Which surface of the target does this binder cover? The target is adenosylcobinamide kinase from Bacillota, an enzyme of cobalamin synthesis, and the binder is a nanobody. In the model, the nanobody sits over a glycine-rich loop carrying an arginine and a lysine, the neighboring helices with their leucines and acids, and a loop rich in proline with a tyrosine. The site therefore offers positive charge in one place and greasy or aromatic surface in others. All structures and binding effects described here are computed, and none has been measured in a laboratory.

The target's sequence: MNKIVLITGGVRSGKSAYAENYAANYPQVAYIATGEALDEEMTERISAHQSRRPLHWQTMEEPLQLASRLDSLLPDACLVIDCLGLWVSNHLLRDETMALANPQAFISTMEDKASELVAMLRQRTGPAIIVTNEVGLGLVPPYKVGRVFRDALGRVNCLLAQQADELYLCTASIPLCLKREGLILHG
The starting nanobody's sequence: EVQLVESGGGTVQPGGSLRLSCEVSGTDFITLAWGWDRQAPGKQRELVATIFRGGNTLYADSVKGRFAISRDKDKNTVYLEMNNLKPEDTAVYYCDVLAYDVSDSDVEFSWGQGTQVTVSS

Co-folded model of the target and the binder:
């Protein structure tokens, strides 16, 4: 059944482990890493991290074009997209001068790309589990690059959370369900 | 848990040179970009220079041709060579990084406490 699951949390919150545990309930998993291996050290670290996942999971890299990547995947596979934070940073760092010169245009572009991603996910029959960073509870970065990143990811997170069927906030390795079956849960 | 320690600041005469260093330490992360920002009294913080892990660099127009950013590929250390210094370069200089924590899929931005550069006659 088509289902969008958003998993967010702070640094060292257990969100990646929760996403993997969630995905382990499905027979076919495609793991999309937004990390880009730019050198031998990155290649080794990413490979070591990926080798800890079940061998039958398909793992692939897509640092930029998430929506386009989905066209090549089995429509009923469980997707894990890890992570939106790195995805936004990849786009920001590809054209930092333009993003800093016009932060609102950059933010709008990321919102459009997130909307395209949701549209493609809704055309699939399999679930999608999306990992992202919580950026609203921490200190505001005192430098412009950090602020543009925080604002862009925050907007993407809000868009995805509105569209998600399930939303989890991981804190201290404990997932808190904030949304289920498209309904916001009030404590 | 990424930590940044800046060093190399000080007072110099106009036309002088300084070299700033920033040692980035911590466990289980990959640094994607290193940067230097500065903040002069009464002004907003501004980008000075950035170097990406892939080797590309960016410079503010005000320092282009005078400053050079570089990194030690064997160490997680970034440098800012500052030449032909002017009084308007007087500021606190901050090292900053964008890092990826592979273990929990976190993108983390961190910055140091800064080092003072003063250009005065």
């Amino acid at each position: 059944m088509n289902k969008i699951v958003l998993i967010t949390g702070g640094v060292r919150s257990g969100k990646s482990a929760y996403a993997e545990n969630y995905a382990a309930n499905y027979p076919q998993v495609a793991y999309i890493a937004t990390g880009e291996a730019l050198d031998e050290e990155m290649t080794e670290r990413i490979s070591a991290h990926q080798s800890r996942r079940p061998l039958h999971w398909q793992t692939m890299e897509e640092p930029l074009q998430l929506a386009s990547r989905l066209d090549s995947l089995l429509p009923d596979a469980c997707l894990v997209i890890d992570c939106l934070g790195l995805w936004v940073s990849n786009h920001l760092l590809r054209d930092e001068t333009m993003a800093l010169a016009n932060p609102q245009a950059f933010i709008s572009t990321m919102e459009d790309k997130a909307s395209e991603l949701v549209a493609m996910l809704r055309q699939r029959t399999g679930p999608a589990i999306i990992v992202t960073n919580e950026v609203g509870l921490g200190l505001v970065p005192p430098y412009k690059v950090g602020r543009v990143f925080r604002d862009a990811l925050g907007r993407v997170n809000c868009l995805l959370a509105q569209q998600a069927d399930e939303l989890y906030l991981c804190t201290a390795s404990i997932p808190l369900c904030l949304k289920r079956e498209g309904l916001i849960l009030h404590g | 848990e990424v930590q940044l320690v800046e060093s190399g600041g000080g007072t110099v005469q106009p036309g002088g040179s300084l070299r700033l260093s920033c040692e980035v330490s911590g466990t289980d992360f990959i640094t994607l970009a290193w940067g230097w920002d500065r903040q002069a009294p009464g002004k907003q913080r501004e980008l000075v220079a950035t170097i990406f892990r892939g080797g590309n660099t960016l410079y503010a127009d005000s320092v282009k041709g005078r400053f050079a950013i570089s990194r030690d590929k064997d160490k997680n250390t970034v440098y800012l060579e500052m030449n032909n210094l002017k009084p308007e370069d007087t500021a606190v200089y901050y090292c900053d990084v964008l890092a990826y924590d592979v273990s929990d899929s976190d993108v983390e931005f961190s910055w140091g406490q800064g080092t003072q550069v003063t250009v005065s006659s």

Residues are numbered sequentially along each chain, not by an antibody scheme. At the start, the third binding loop, CDR3, does most of the work. Its D104 and D106 reach the target's R12 and K15, while V107 and F109 lie against hydrophobic and aromatic side chains.

Binder residue D96, early in CDR3, rests against the target's Y143. Does D to F at position 96 disrupt the binder's predicted association with the target?

Yes, the model expects weaker association, so the parent stays as it was. F96 touches both Y143 and V145, but L58 loses E96, W111 loses P141, and the backbone hydrogen bond from V107 to N133 disappears. The extra aromatic contact probably does not repay those losses.

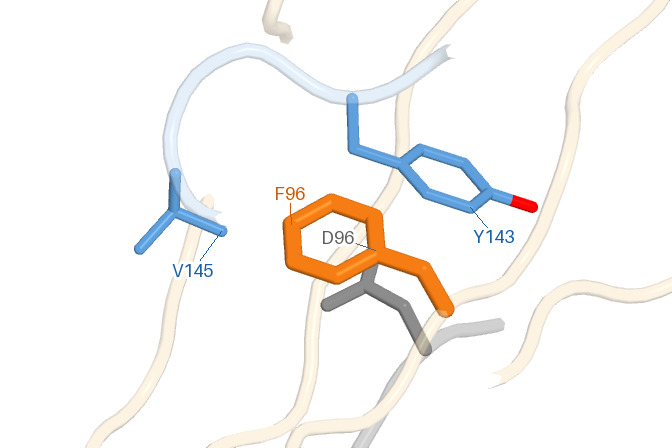
The D to F replacement at position 96, with the old side chain in gray, the new one in orange, and target residues Y143 and V145 in blue. These views use one predicted model apiece and draw its polar contacts as dashes; some don't hold up in repeat predictions, and the text doesn't count them.

F29, in CDR1, meets the target through its backbone, which hydrogen-bonds to R45. Does the F to L variant at position 29 represent a predicted improvement in binding?

No; predicted binding is about the same, and the parent is kept. L29 makes the same backbone hydrogen bond. The side chain has no listed contact before or after, which probably explains the indifference.

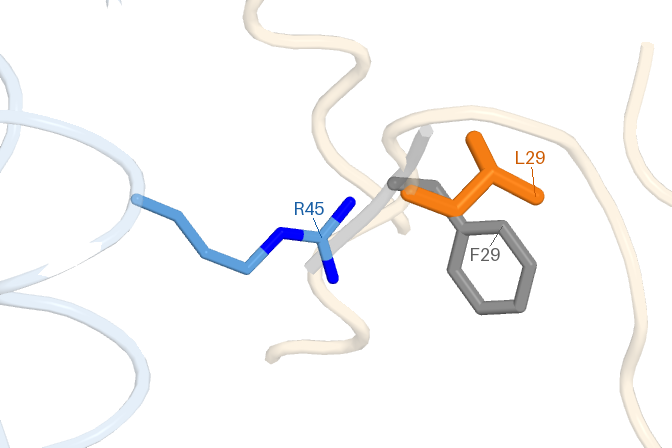
The F to L replacement at position 29, shown with target residue R45.

V102, in the middle of CDR3, lies against the target's H49 and hydrogen-bonds to it through its backbone. By prediction, does V to W at position 102 help or hurt?

It helps, and W102 is carried into the new parent. The backbone bond to H49 is gone, but the indole spreads over G35, M42, R45, I46, H49 and L86. A large aromatic side chain likely suits this mixed surface because it can cover far more of it than valine can.

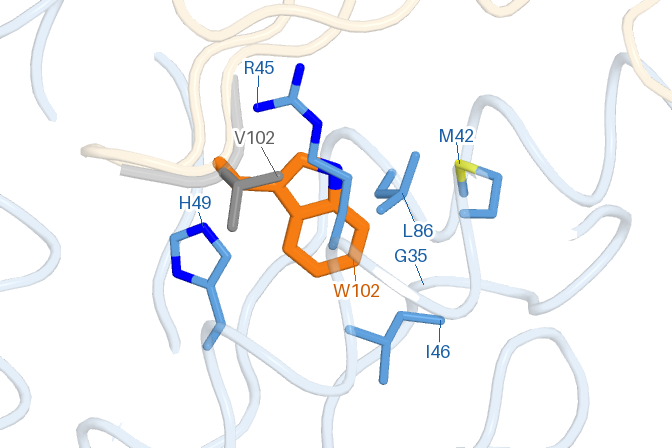
The V to W replacement at position 102, shown with target residues G35, M42, R45, I46, H49 and L86.

Four replacements come together next: F to D at position 29 (CDR1), L to Q at 58 (CDR2), and E to F at 108 and F to Y at 109 (both CDR3). F29 has its backbone bond to R45, L58 lies on T97 and L100, E108 on V11, and F109 on V135, P141, G146, F149 and R150. Any predicted binding penalty from the set?

Yes, a penalty, and the parent is unchanged. D29 hardly meets R45, Q58 hydrogen-bonds to T97, F108 finds no lasting partner, and Y109 loses V135. Polar groups and a stranded aromatic may fit poorly here, but the model does not separate the four effects.

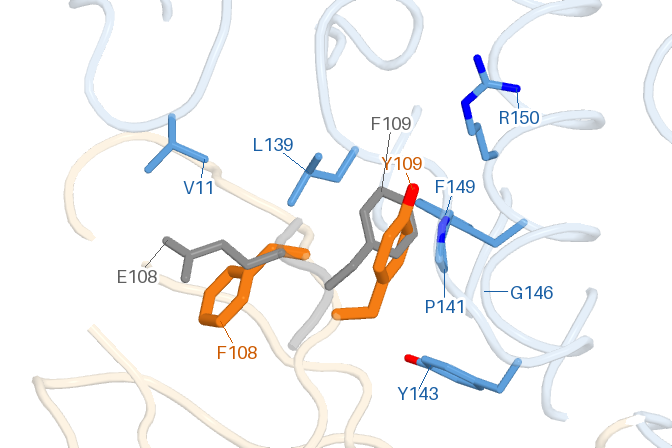
The F to Y replacement at position 109 and E to F at 108, shown with target residues V11, L139, P141, Y143, G146, F149 and R150.

S103, also in CDR3, hydrogen-bonds to the target's R12. Does S to F at position 103 disrupt the predicted association?

Yes, association is predicted to weaken, and S103 remains in the parent. F103 only lies against R12. D28 gains a salt bridge to the same arginine, yet that does not rescue the variant. A phenyl ring cannot replace serine's hydrogen bond, which is a plausible reason.

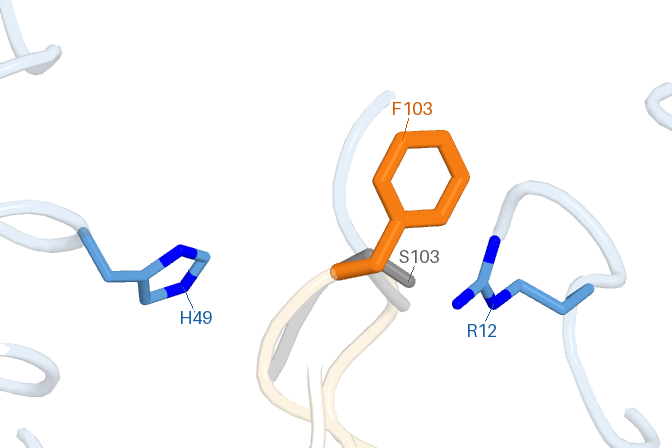
The S to F replacement at position 103, shown with target residues R12 and H49.

L32, in CDR1, touches the target's L86. Does the L to F variant at position 32 represent a predicted improvement?

No, a regression, so leucine stays. F32 actually reaches more of the target, touching M42, L86 and L93. The contacts do not explain the result.

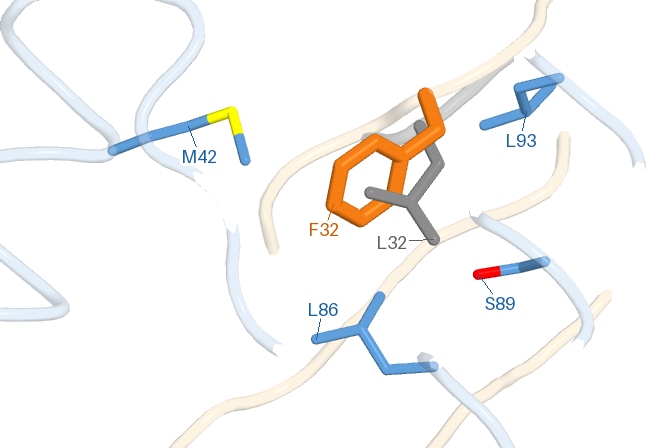
The L to F replacement at position 32, shown with target residues M42, L86, S89 and L93.

Now four acidic positions change at once: D to N at 28 (CDR1), and D to N at 101, D to G at 104 and D to E at 106 (all CDR3). D28 scarcely meets R45, and D101 forms a salt bridge with R12. D104 forms one with K15 and hydrogen-bonds along the glycine-rich loop, while D106 engages V11, R12 and K15. By prediction, does the set help or hurt?

It hurts, and all four aspartates stay. N28 and N101 have no lasting contact, and G104 keeps only its backbone bond to K15. E106 still forms a salt bridge with K15. Lost negative charge beside R12 and K15 is a likely contributor, though the replacements are not tested apart here.

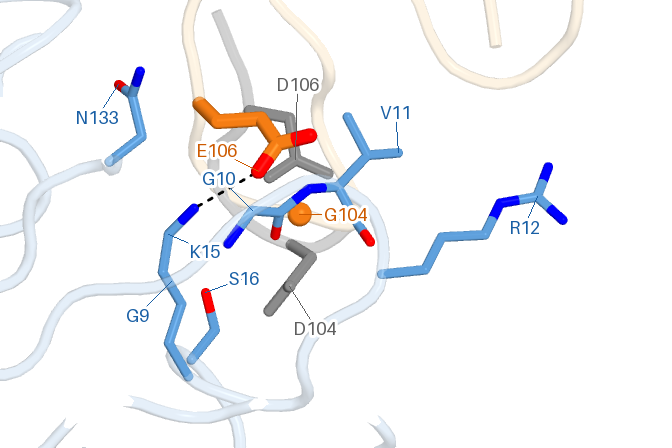
The D to G replacement at position 104 and D to E at 106, shown with target residues G9, G10, V11, R12, K15, S16 and N133.

Another group combines D to T at 28, T to N at 57 (CDR2), D to E at 106 and S to D at 110 (CDR3). D28 has only a glancing contact with R45, T57 has none that lasts, D106 engages V11, R12 and K15, and S110 hydrogen-bonds to Y143 through its backbone. Any predicted binding penalty?

None, and no bonus either; the parent stands. T28, N57 and D110 behave much as before. E106 keeps the salt bridge to K15 and touches G10, V11 and N133, probably because glutamate preserves the charge. Elsewhere, D101 loses its salt bridge to R12, so the even result may hide opposing effects.

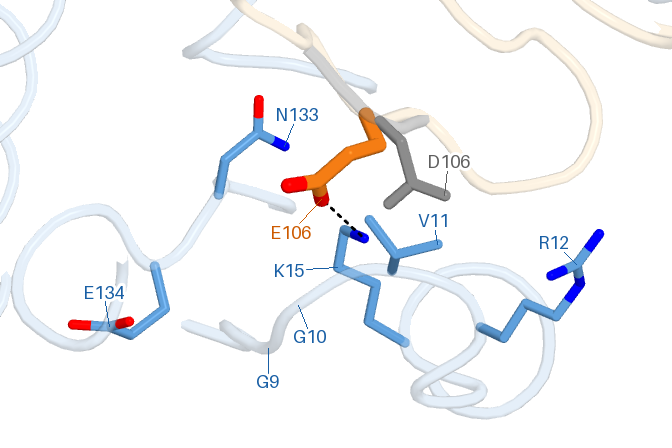
The D to E replacement at position 106, shown with target residues G9, G10, V11, R12, K15, N133 and E134.

The next variant carries F to I at 29, T to G at 57, D to S at 96 and L to F at 98. F29 offers its backbone bond to R45, T57 has no lasting contact, D96 touches Y143, and L98, in CDR3, touches F149. Does the set disrupt the predicted association?

Yes, it is predicted to weaken, and none of the four is kept. I29, G57 and S96 largely repeat the old contacts, while F98 adds S89 and L93 to F149. Meanwhile the neighboring V97 loses its backbone bond to Y143. The larger ring may disturb the loop, but no single replacement can be blamed.

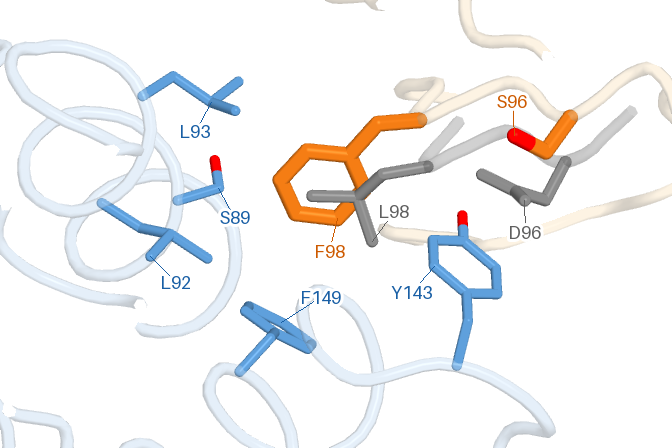
The L to F replacement at position 98 and D to S at 96, shown with target residues S89, L92, L93, Y143 and F149.

S105, in CDR3, hydrogen-bonds to the target's D82, rests on C83, and bonds to N133 through its backbone. Does the S to A variant at position 105 represent a predicted improvement?

No, a regression, and serine stays. A105 keeps C83 and the backbone bond but loses D82. Alanine has no hydroxyl to offer that acid, which is the simplest likely reason.

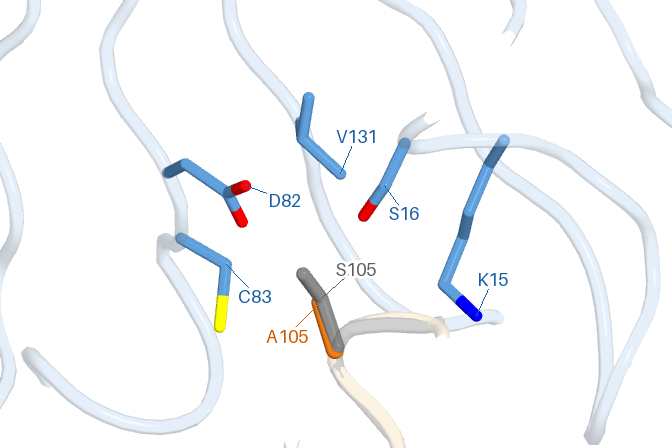
The S to A replacement at position 105, shown with target residues K15, S16, D82, C83 and V131.

D106 lies against V11, hydrogen-bonds to the backbone of R12 and forms a salt bridge with K15. By prediction, does D to F at position 106 help or hurt?

Neither; the variant ranks about level, and D106 remains. F106 gives up the polar contacts and lies against G10, V11 and N133. Contact with the loop's surface may offset the lost charge.

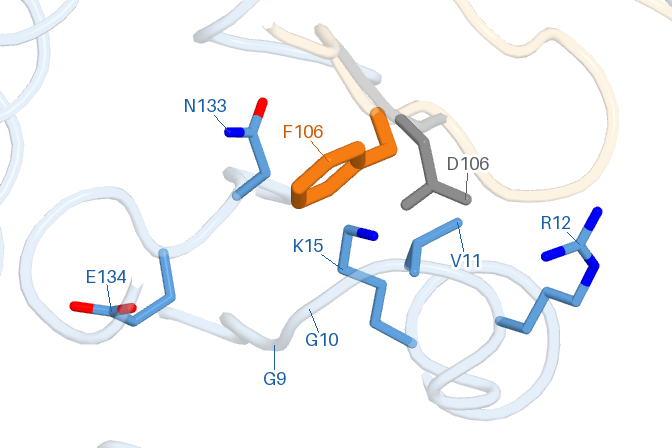
The D to F replacement at position 106, shown with target residues G9, G10, V11, R12, K15, N133 and E134.

The same D106, with the same contacts, is now exchanged for a small polar residue. Any predicted binding penalty from D to S at position 106?

None; it's a bonus, and S106 joins W102 in the new parent. The serine touches V11 and N133 and hydrogen-bonds to K15. A negative charge seems dispensable at this position, perhaps because D104 already supplies one to K15.

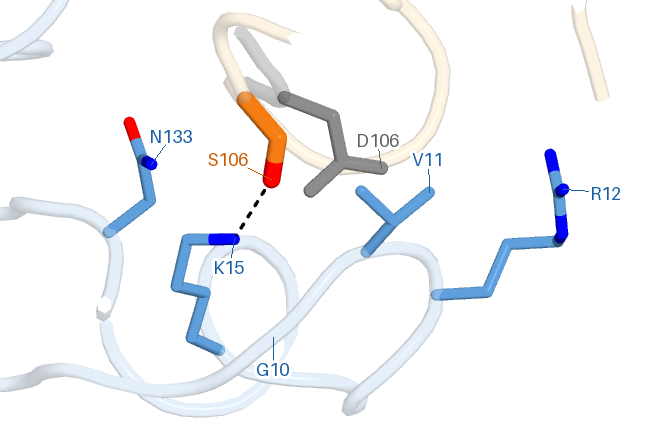
The D to S replacement at position 106, shown with target residues G10, V11, R12, K15 and N133.

L32 still touches L86 in this new parent. Does L to F at position 32 disrupt the predicted association here?

Yes, binding is again expected to be worse, and leucine stays. F32 once more touches M42, L86 and L93, and these added contacts still leave the result unexplained.

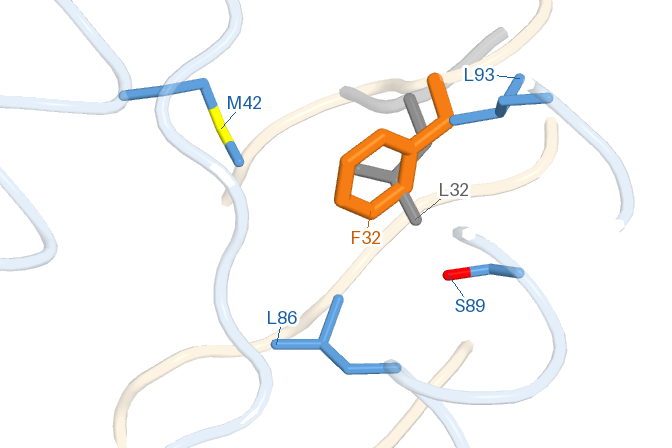
The L to F replacement at position 32 in the S106 parent, shown with target residues M42, L86, S89 and L93.

L98 rests on the target's F149. Does the L to P variant at position 98 represent a predicted improvement?

No, a large regression, and L98 is retained. P98 touches L93 instead of F149. V97 loses its backbone bond to Y143, D28 its salt bridge to R45, and N56 its hydrogen bond to E96. Proline's rigidity probably reshapes the loop.

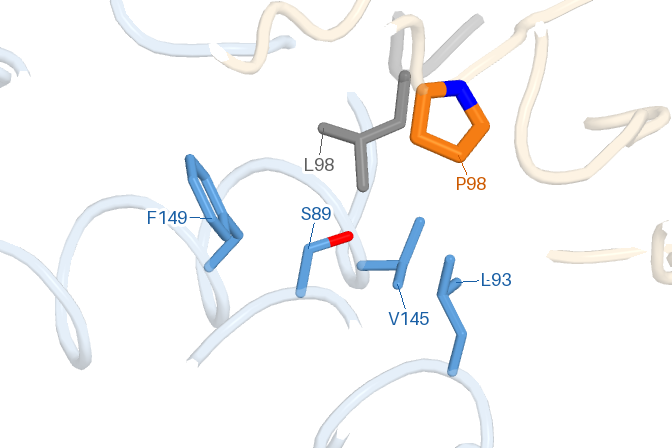
The L to P replacement at position 98, shown with target residues S89, L93, V145 and F149.

D104 forms a salt bridge with K15 and hydrogen-bonds repeatedly along the stretch from R12 to S16. By prediction, does D to R at position 104 help or hurt?

It hurts, and the aspartate stays. R104 keeps the backbone bond to K15 and touches V11 and R12, but the salt bridge and side-chain hydrogen bonds vanish. Placing a positive charge near R12 and K15 likely brings repulsion where there was attraction.

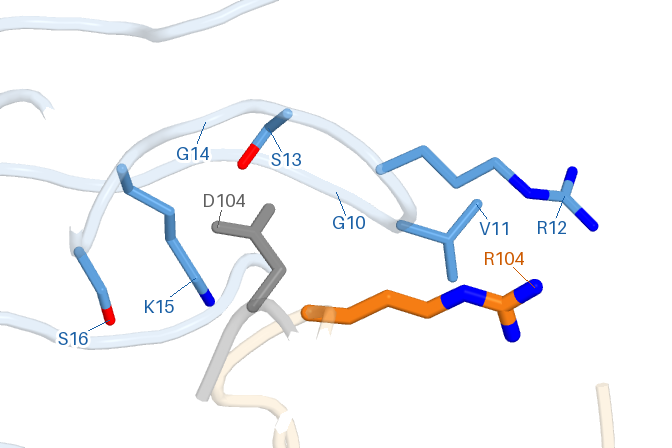
The D to R replacement at position 104, shown with target residues G10, V11, R12, S13, G14, K15 and S16.

Four replacements arrive together: G to S at 54 and L to I at 58 (both CDR2), and L to V at 98 and V to I at 107 (both CDR3). G54 only grazes L38, L58 lies on E96, and L98 on F149. V107 touches G85 and F149 and bonds to N133 through its backbone. Any predicted binding penalty?

None; it's a bonus, and all four enter the parent. S54 hydrogen-bonds to E96, I58 touches E96, T97 and L100, and V98 keeps F149. I107 trades F149 for L153 and keeps its backbone bond. A new polar contact beside well-filled hydrophobic ones may explain the gain, but credit belongs to the group.

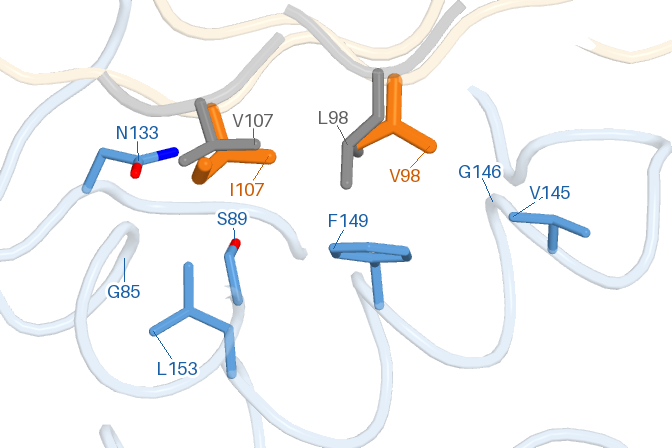
The V to I replacement at position 107 and L to V at 98, shown with target residues G85, S89, N133, V145, G146, F149 and L153.

Which design is best overall? It is this last parent, with S54, I58, V98, W102, S106 and I107, and it is predicted to bind far better than the starting nanobody.

The final nanobody's sequence: EVQLVESGGGTVQPGGSLRLSCEVSGTDFITLAWGWDRQAPGKQRELVATIFRSGNTIYADSVKGRFAISRDKDKNTVYLEMNNLKPEDTAVYYCDVVAYDWSDSSIEFSWGQGTQVTVSS

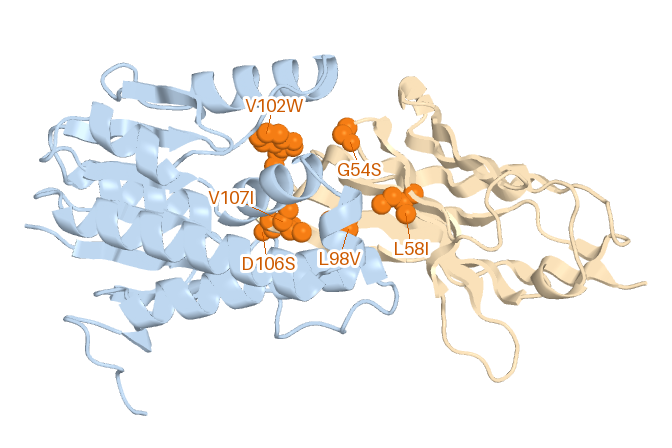
The whole final complex, with the target in pale blue, the binder in pale orange, and the side chains that differ from the start as orange spheres.

What does this target want from a binder? The predictions favor an acid at binder position 104, facing the target's R12 to S16. Arginine there is unfavorable, and glycine appears only in a losing group. Beside it, small hydroxyl side chains suit positions 103 and 105, where phenylalanine and alanine respectively fare worse. Position 106 is more forgiving: serine is favored over aspartate, while phenylalanine merely holds level.

Position 102 favors a broad aromatic, tryptophan, across M42, R45, I46 and H49. More bulk is not a general rule, though, since phenylalanine loses at 32 and at 96. Position 98 does well with leucine or valine against F149, and proline is the replacement most clearly to avoid. Serine at 54 facing E96, and isoleucine at 58 and 107, are promising, but they are supported only as part of a winning group. Position 29 tolerates leucine, as its contact comes from the backbone.